Mutating a minibinder against a Helicobacter DUF1018 protein

A tyrosine on the first helix of the target, a DUF1018 domain-containing protein from Helicobacter, sits amid the site occupied by a 70-residue minibinder. All structures and outcomes here are computed, and real binding may differ.

Target sequence: MTEKQRQYRNALLRKIHTHPKYKEIKGAQAWGDYLYVRFGVSSSKELGIEELLSLIDSLNGYENGRGKDIRGRVMLFGSRQDQKIALLLEDLGMRGMIGEFIYRQTKKRTLEECSTKEKTKIIIGLEKIKRERQ

Starting binder: MKILLTELEAFLVLKEIARNSKTVEEYRKKAKEFAKKVKIKEGDTEEILTMIIGYFEDNVKRRLKREANQ

Folding the sequences together gives this model.
Amino acid sequence: MTEKQRQYRNALLRKIHTHPKYKEIKGAQAWGDYLYVRFGVSSSKELGIEELLSLIDSLNGYENGRGKDIRGRVMLFGSRQDQKIALLLEDLGMRGMIGEFIYRQTKKRTLEECSTKEKTKIIIGLEKIKRERQ
Amino acid sequence: MKILLTELEAFLVLKEIARNSKTVEEYRKKAKEFAKKVKIKEGDTEEILTMIIGYFEDNVKRRLKREANQ
């Protein structure tokens, strides 16, 4: 990512954190729940550029065919592995824990940063949890 | 008449323009033509489009440099 692209990402984050709807949701101590319902993450730091733009549209009350859950998010921007991870997290009720789980497995903050091998490790870990809960 | 878009919608159109452009000059021309037709629903239209156009110009330059190094 170039410096110009990092500056754009930072501008999007500032737009989110100064948004009146963000302040309203944060003041109600519901920002994490808002992110979880719409993107399956616990922090806006886990979002890529297109997801940040989708978040801004959500705050403004627009819907542009984006999913409100991690399955929709992954299908818009992700690989087949990303889609599998999203389905496993949904099945396990762990959508709000995606960033924490990624970090524990890979020391990285987002699926975009993860290699194919790292995503395989995440899938295996989630499938093991699923088997243990059955 | 201008087309009313969200920032996301404009970003996605410019992403497609950048993907299909064979040169930086082609991208700049097509991006400028698109920008003349658009108003952004929230925020400063000129500022937002300038940032997005610059974002994808860097992507076009990187792609072309990569292809030149084959």

Binder Phe11, Met51, Ile52 and Tyr55 gather around target Tyr8, with polar contacts nearby. Mutations always refer to the binder, and each mutant is made from and compared with the running best.

L8V/K41Q is predicted to be strongly deleterious. Binder Leu8 lay against target Leu53 and Ser54, and binder Lys41 against target Tyr62. The mutant has no reliable placement, perhaps because the shorter side chains cover these surfaces less well.

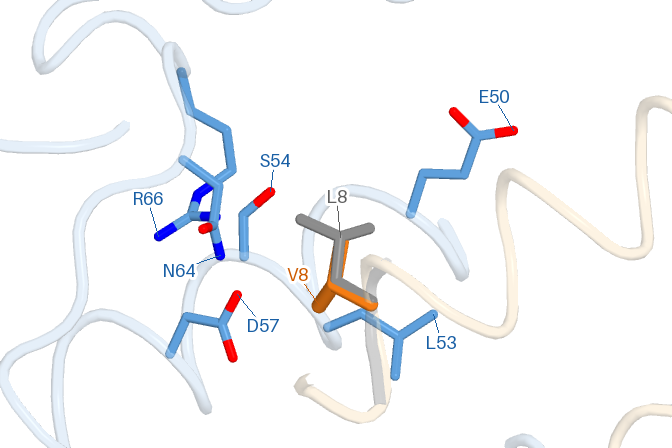
L8V on the earlier pose near target Leu53 and Ser54, with the old side chain gray, the new one orange and target residues blue. In every panel, a dashed line is a polar contact in that particular model; the text counts only contacts that most of the models share.

With E7I/E42H, predicted affinity falls sharply. Binder Glu7 formed a hydrogen bond to target Tyr8 and a salt bridge with target Lys15, while binder Glu42 hydrogen-bonded to target Tyr62. Isoleucine can supply neither of Glu7's bonds, and no dependable pose emerges.

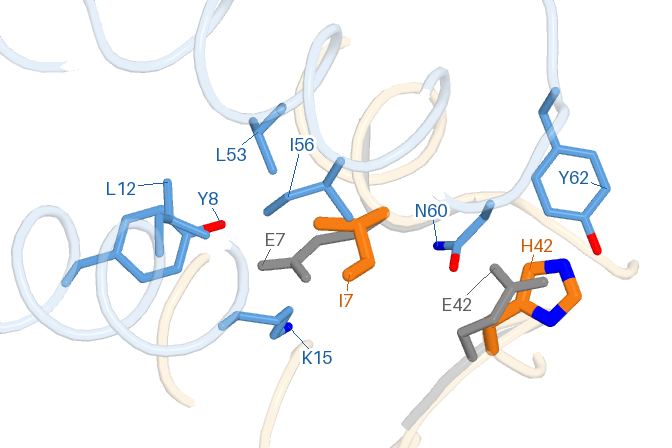
E7I/E42H on the earlier pose, with target Tyr8, Lys15 and Tyr62.

L12K/N59D is a much better predicted binder and becomes the running best. Binder position 12 still only grazes target Glu50, and Asp59 keeps the hydrogen bond Asn59 made to target Gln5. Binder Leu8 gains contact with target Glu50 and binder Asp58 with target Lys4, while binder Thr6 loses its hydrogen bond to target Asp57. The new charges may complement Glu50 and Lys4, though their contributions are not separated.

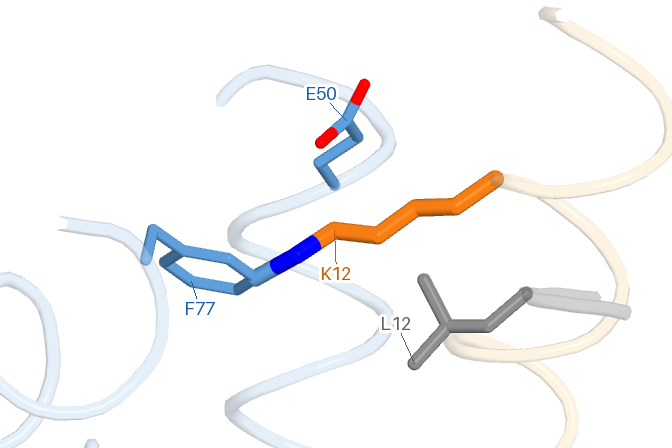
L12K with target Glu50 and Phe77.

F11H/M51Q/Y55H is predicted to be highly deleterious. All three original residues pressed against target Tyr8, and Phe11 also reached target Ile49, Glu50 and Leu53. The complex becomes uncertain, plausibly because more polar side chains suit this hydrophobic patch poorly.

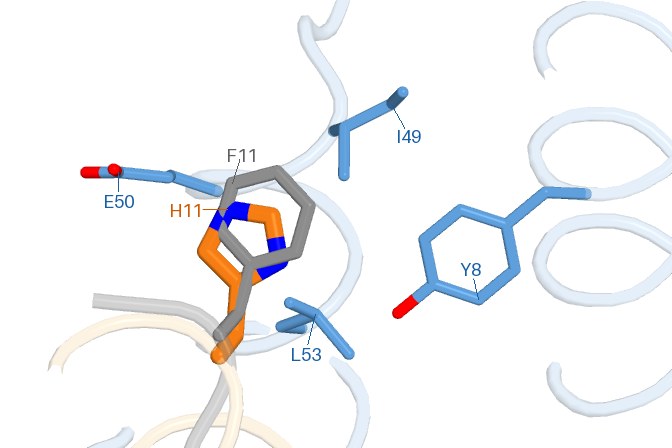
F11H with target Tyr8, Ile49, Glu50 and Leu53.

Predicted affinity drops steeply for T6F/L8R/D58K. Binder Thr6 touched target Asp57, Leu8 lay on target Leu53, and Asp58 hydrogen-bonded to target Thr2 beside Lys4. No pose is trustworthy. Added bulk, a charge against Leu53 or repulsion from Lys4 could each be responsible.

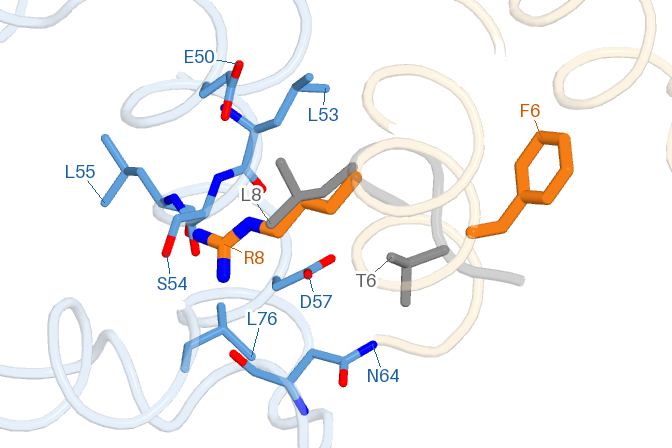
L8R and T6F on the earlier pose, with target Leu53, Ser54 and Asp57.

L8I/F11L/D59A is a far poorer predicted binder, with no settled position on the target. Binder residues 8 and 11, both previously against target Leu53, stay hydrophobic, so their shape may matter. However, alanine also removes the side chain that bonded to target Gln5.

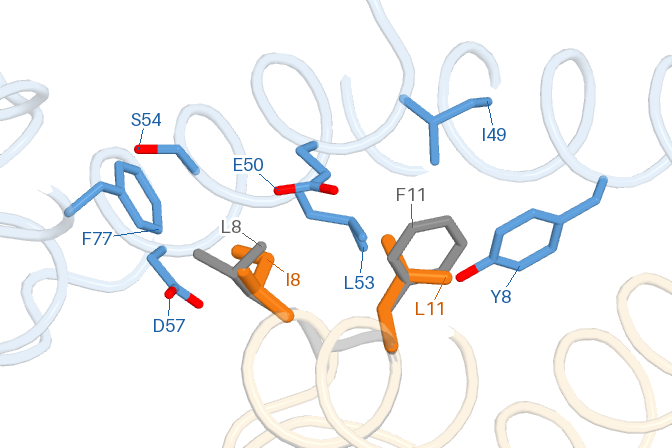
L8I and F11L on the earlier pose, with target Tyr8, Ile49 and Leu53.

For L8H/D59G, the predicted effect is strongly deleterious. Binder His8 trades contact with target Glu50 for a hydrogen bond to target Asp57, while Gly59 loses the bond to target Gln5. Binder Tyr55 also loses its backbone hydrogen bond with Gln5, and Lys41 leaves target Tyr62. The new bond apparently cannot offset these losses, and glycine may also loosen the binder's third helix.

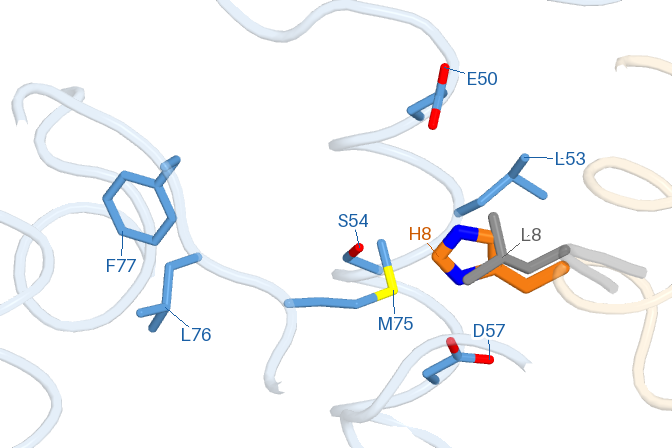
L8H with target Glu50, Leu53, Ser54 and Asp57.

K12L/E42D/I53V lowers predicted affinity greatly. Binder Leu12 now rests on target Glu50, while binder Leu8 loses that contact. The shorter Asp42 holds target Tyr62 but no longer reaches Asn60. Binder position 53 stays off the interface, so any effect there is presumably indirect.

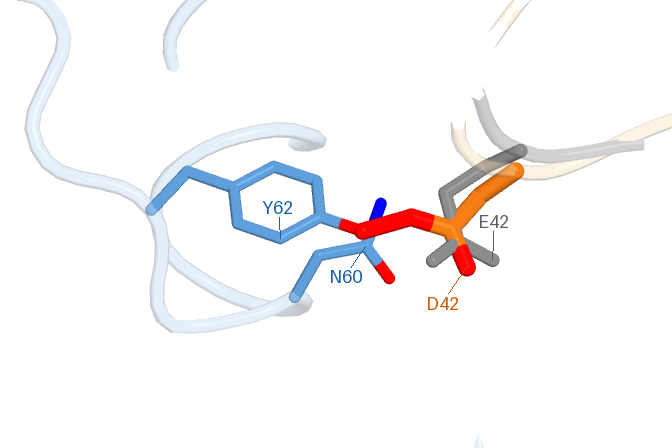
E42D with target Asn60 and Tyr62.

K12L/V13I is a poorer predicted binder. The pose shifts, binder Leu12 meets target Glu50 and Ile70, and Leu8 again parts from Glu50. Position 13 makes no lasting target contact with either residue. Together with the previous mutant, this suggests that a positive charge near Glu50 serves better than extra packing.

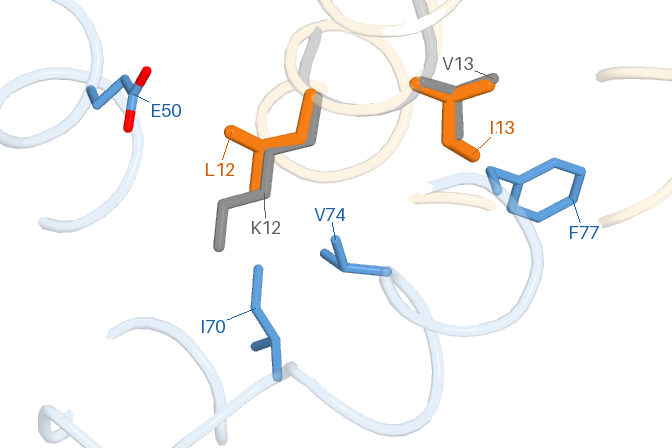
K12L/V13I with target Glu50 and Ile70, the old binder laid onto the new pose.

D58Y/D59Y is predicted to be severely deleterious. The binder's aspartates hydrogen-bonded to target Thr2 and Gln5, and with tyrosines the docking is unresolved. Large neutral rings may fit poorly at this polar edge beside target Lys4.

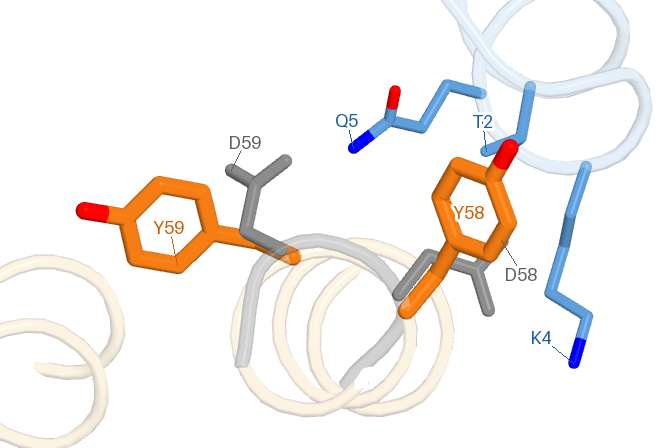
D58Y/D59Y on the earlier pose, with target Thr2, Lys4 and Gln5.

Predicted affinity also falls far with E7Q/Y55H/D58P, which yields no reliable complex. Glutamine lacks the charge that paired with target Lys15, and histidine offers less surface to target Tyr8 and Ile49. Proline removes the side chain bonded to target Thr2 and probably disturbs the binder's third helix.

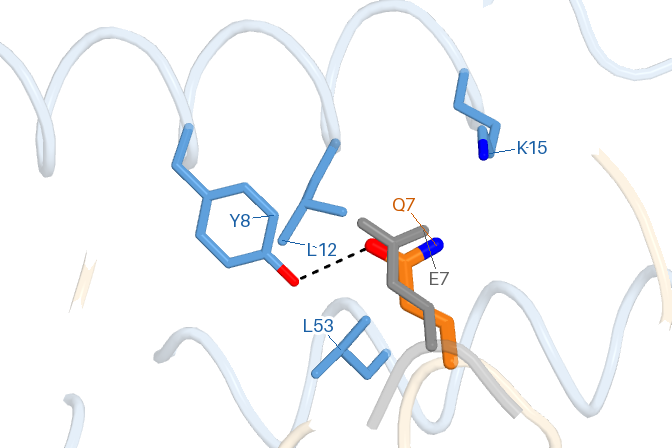
E7Q with target Tyr8, Lys15 and Leu53.

R19E/T50K/K61I is predicted to be beneficial and becomes the running best. None of these binder positions contacts the target consistently, before or after, and Leu8 loses its contact with target Ser54. The contacts do not explain the gain.

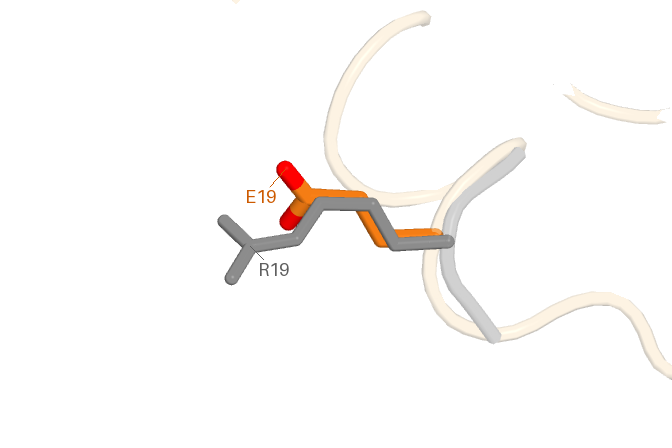
R19E, with no target residue close enough to be drawn.

E7Y/K15R/M51Y is a much poorer predicted binder. Binder Glu7 paired with target Lys15, binder Lys15 with target Glu50, and Met51 fitted against target Tyr8 and Ala11. The mutant's placement is uncertain. Arginine retains the charge, so losing the acid at 7 or crowding at 51 seems the likelier cause.

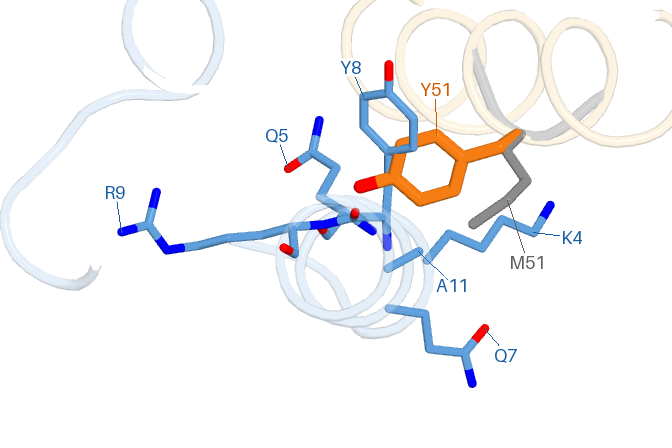
M51Y on the earlier pose, with target Gln7, Tyr8 and Ala11.

T23S/F56L is predicted to be neutral and is not carried forward. Both binder positions remain without stable target contacts. Binder Leu8 regains target Ser54 and Asp58 loses target Lys4, with little net effect.

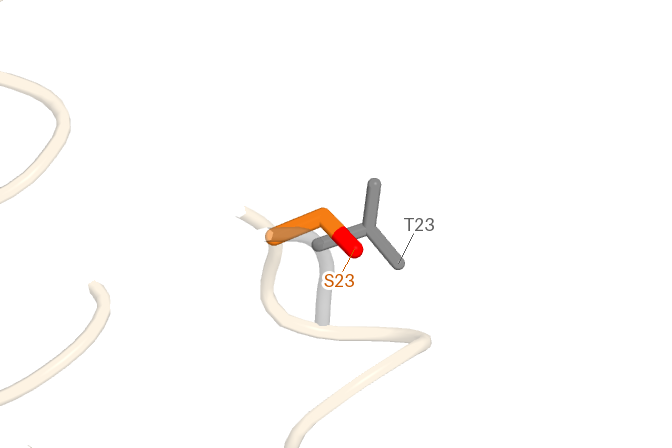
T23S, with no target residue near enough to be shown.

With E19R/K50T/D59N, which restores three starting residues, predicted affinity falls. Binder positions 19 and 50 stay clear of the target, and Asn59 bonds to target Gln5 as Asp59 did. Charge may matter here, but the unchanged contacts leave the cause open.

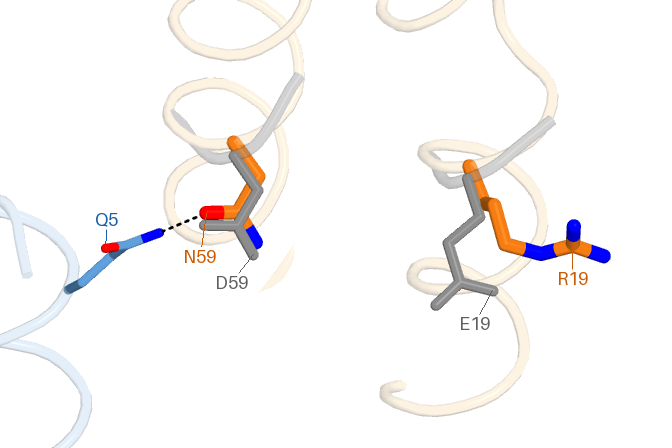
D59N and E19R, with target Gln5.

L8M/K15Y/E42R is predicted to be strongly deleterious. Binder Met8 keeps leucine's contacts and adds target Ser54, but Tyr15 loses the salt bridge to target Glu50. Arg42 still hydrogen-bonds to target Tyr62 but no longer packs against it. These losses probably outweigh the added contact.

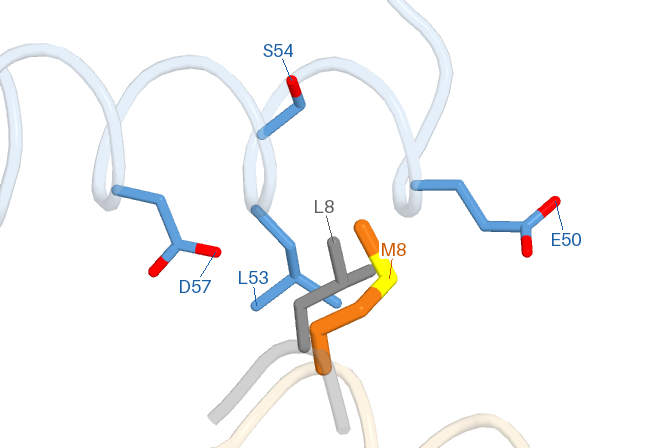
L8M with target Glu50, Leu53 and Ser54.

The best design overall carries L12K/R19E/T50K/N59D/K61I. It is a far better predicted binder than the start, with a confidently modelled interface.

Final binder: MKILLTELEAFKVLKEIAENSKTVEEYRKKAKEFAKKVKIKEGDTEEILKMIIGYFEDDVIRRLKREANQ

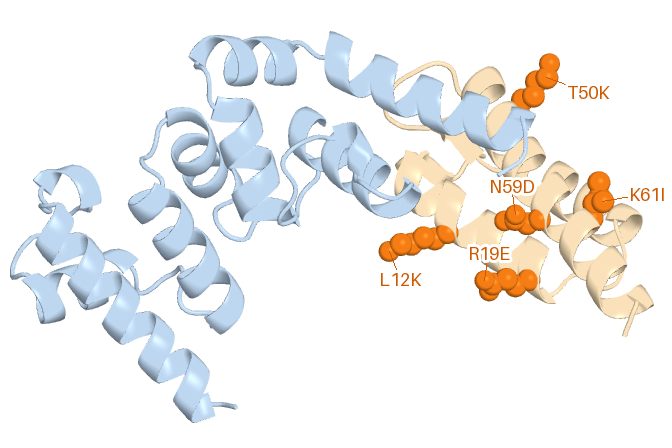
The final complex, with the target pale blue, the binder pale orange and side chains that differ from the start as orange spheres.

Every mutant combines changes, so preferences at single positions are inferred. The predictions favor a hydrophobic center, with binder Phe11, Met51, Ile52 and Tyr55 around target Tyr8, and binder Leu8 on target Leu53. Around it they favor complementary charges: an acid at binder position 7 for target Lys15, and lysines at 12 and 15 near target Glu50. At the edges, they favor aspartates at binder positions 58 and 59 facing target Thr2, Lys4 and Gln5, and binder Glu42 spanning target Asn60 and Tyr62. They disfavor polar or reshaped side chains in the center, removal of either salt bridge, and bulky or helix-breaking residues at 58 and 59.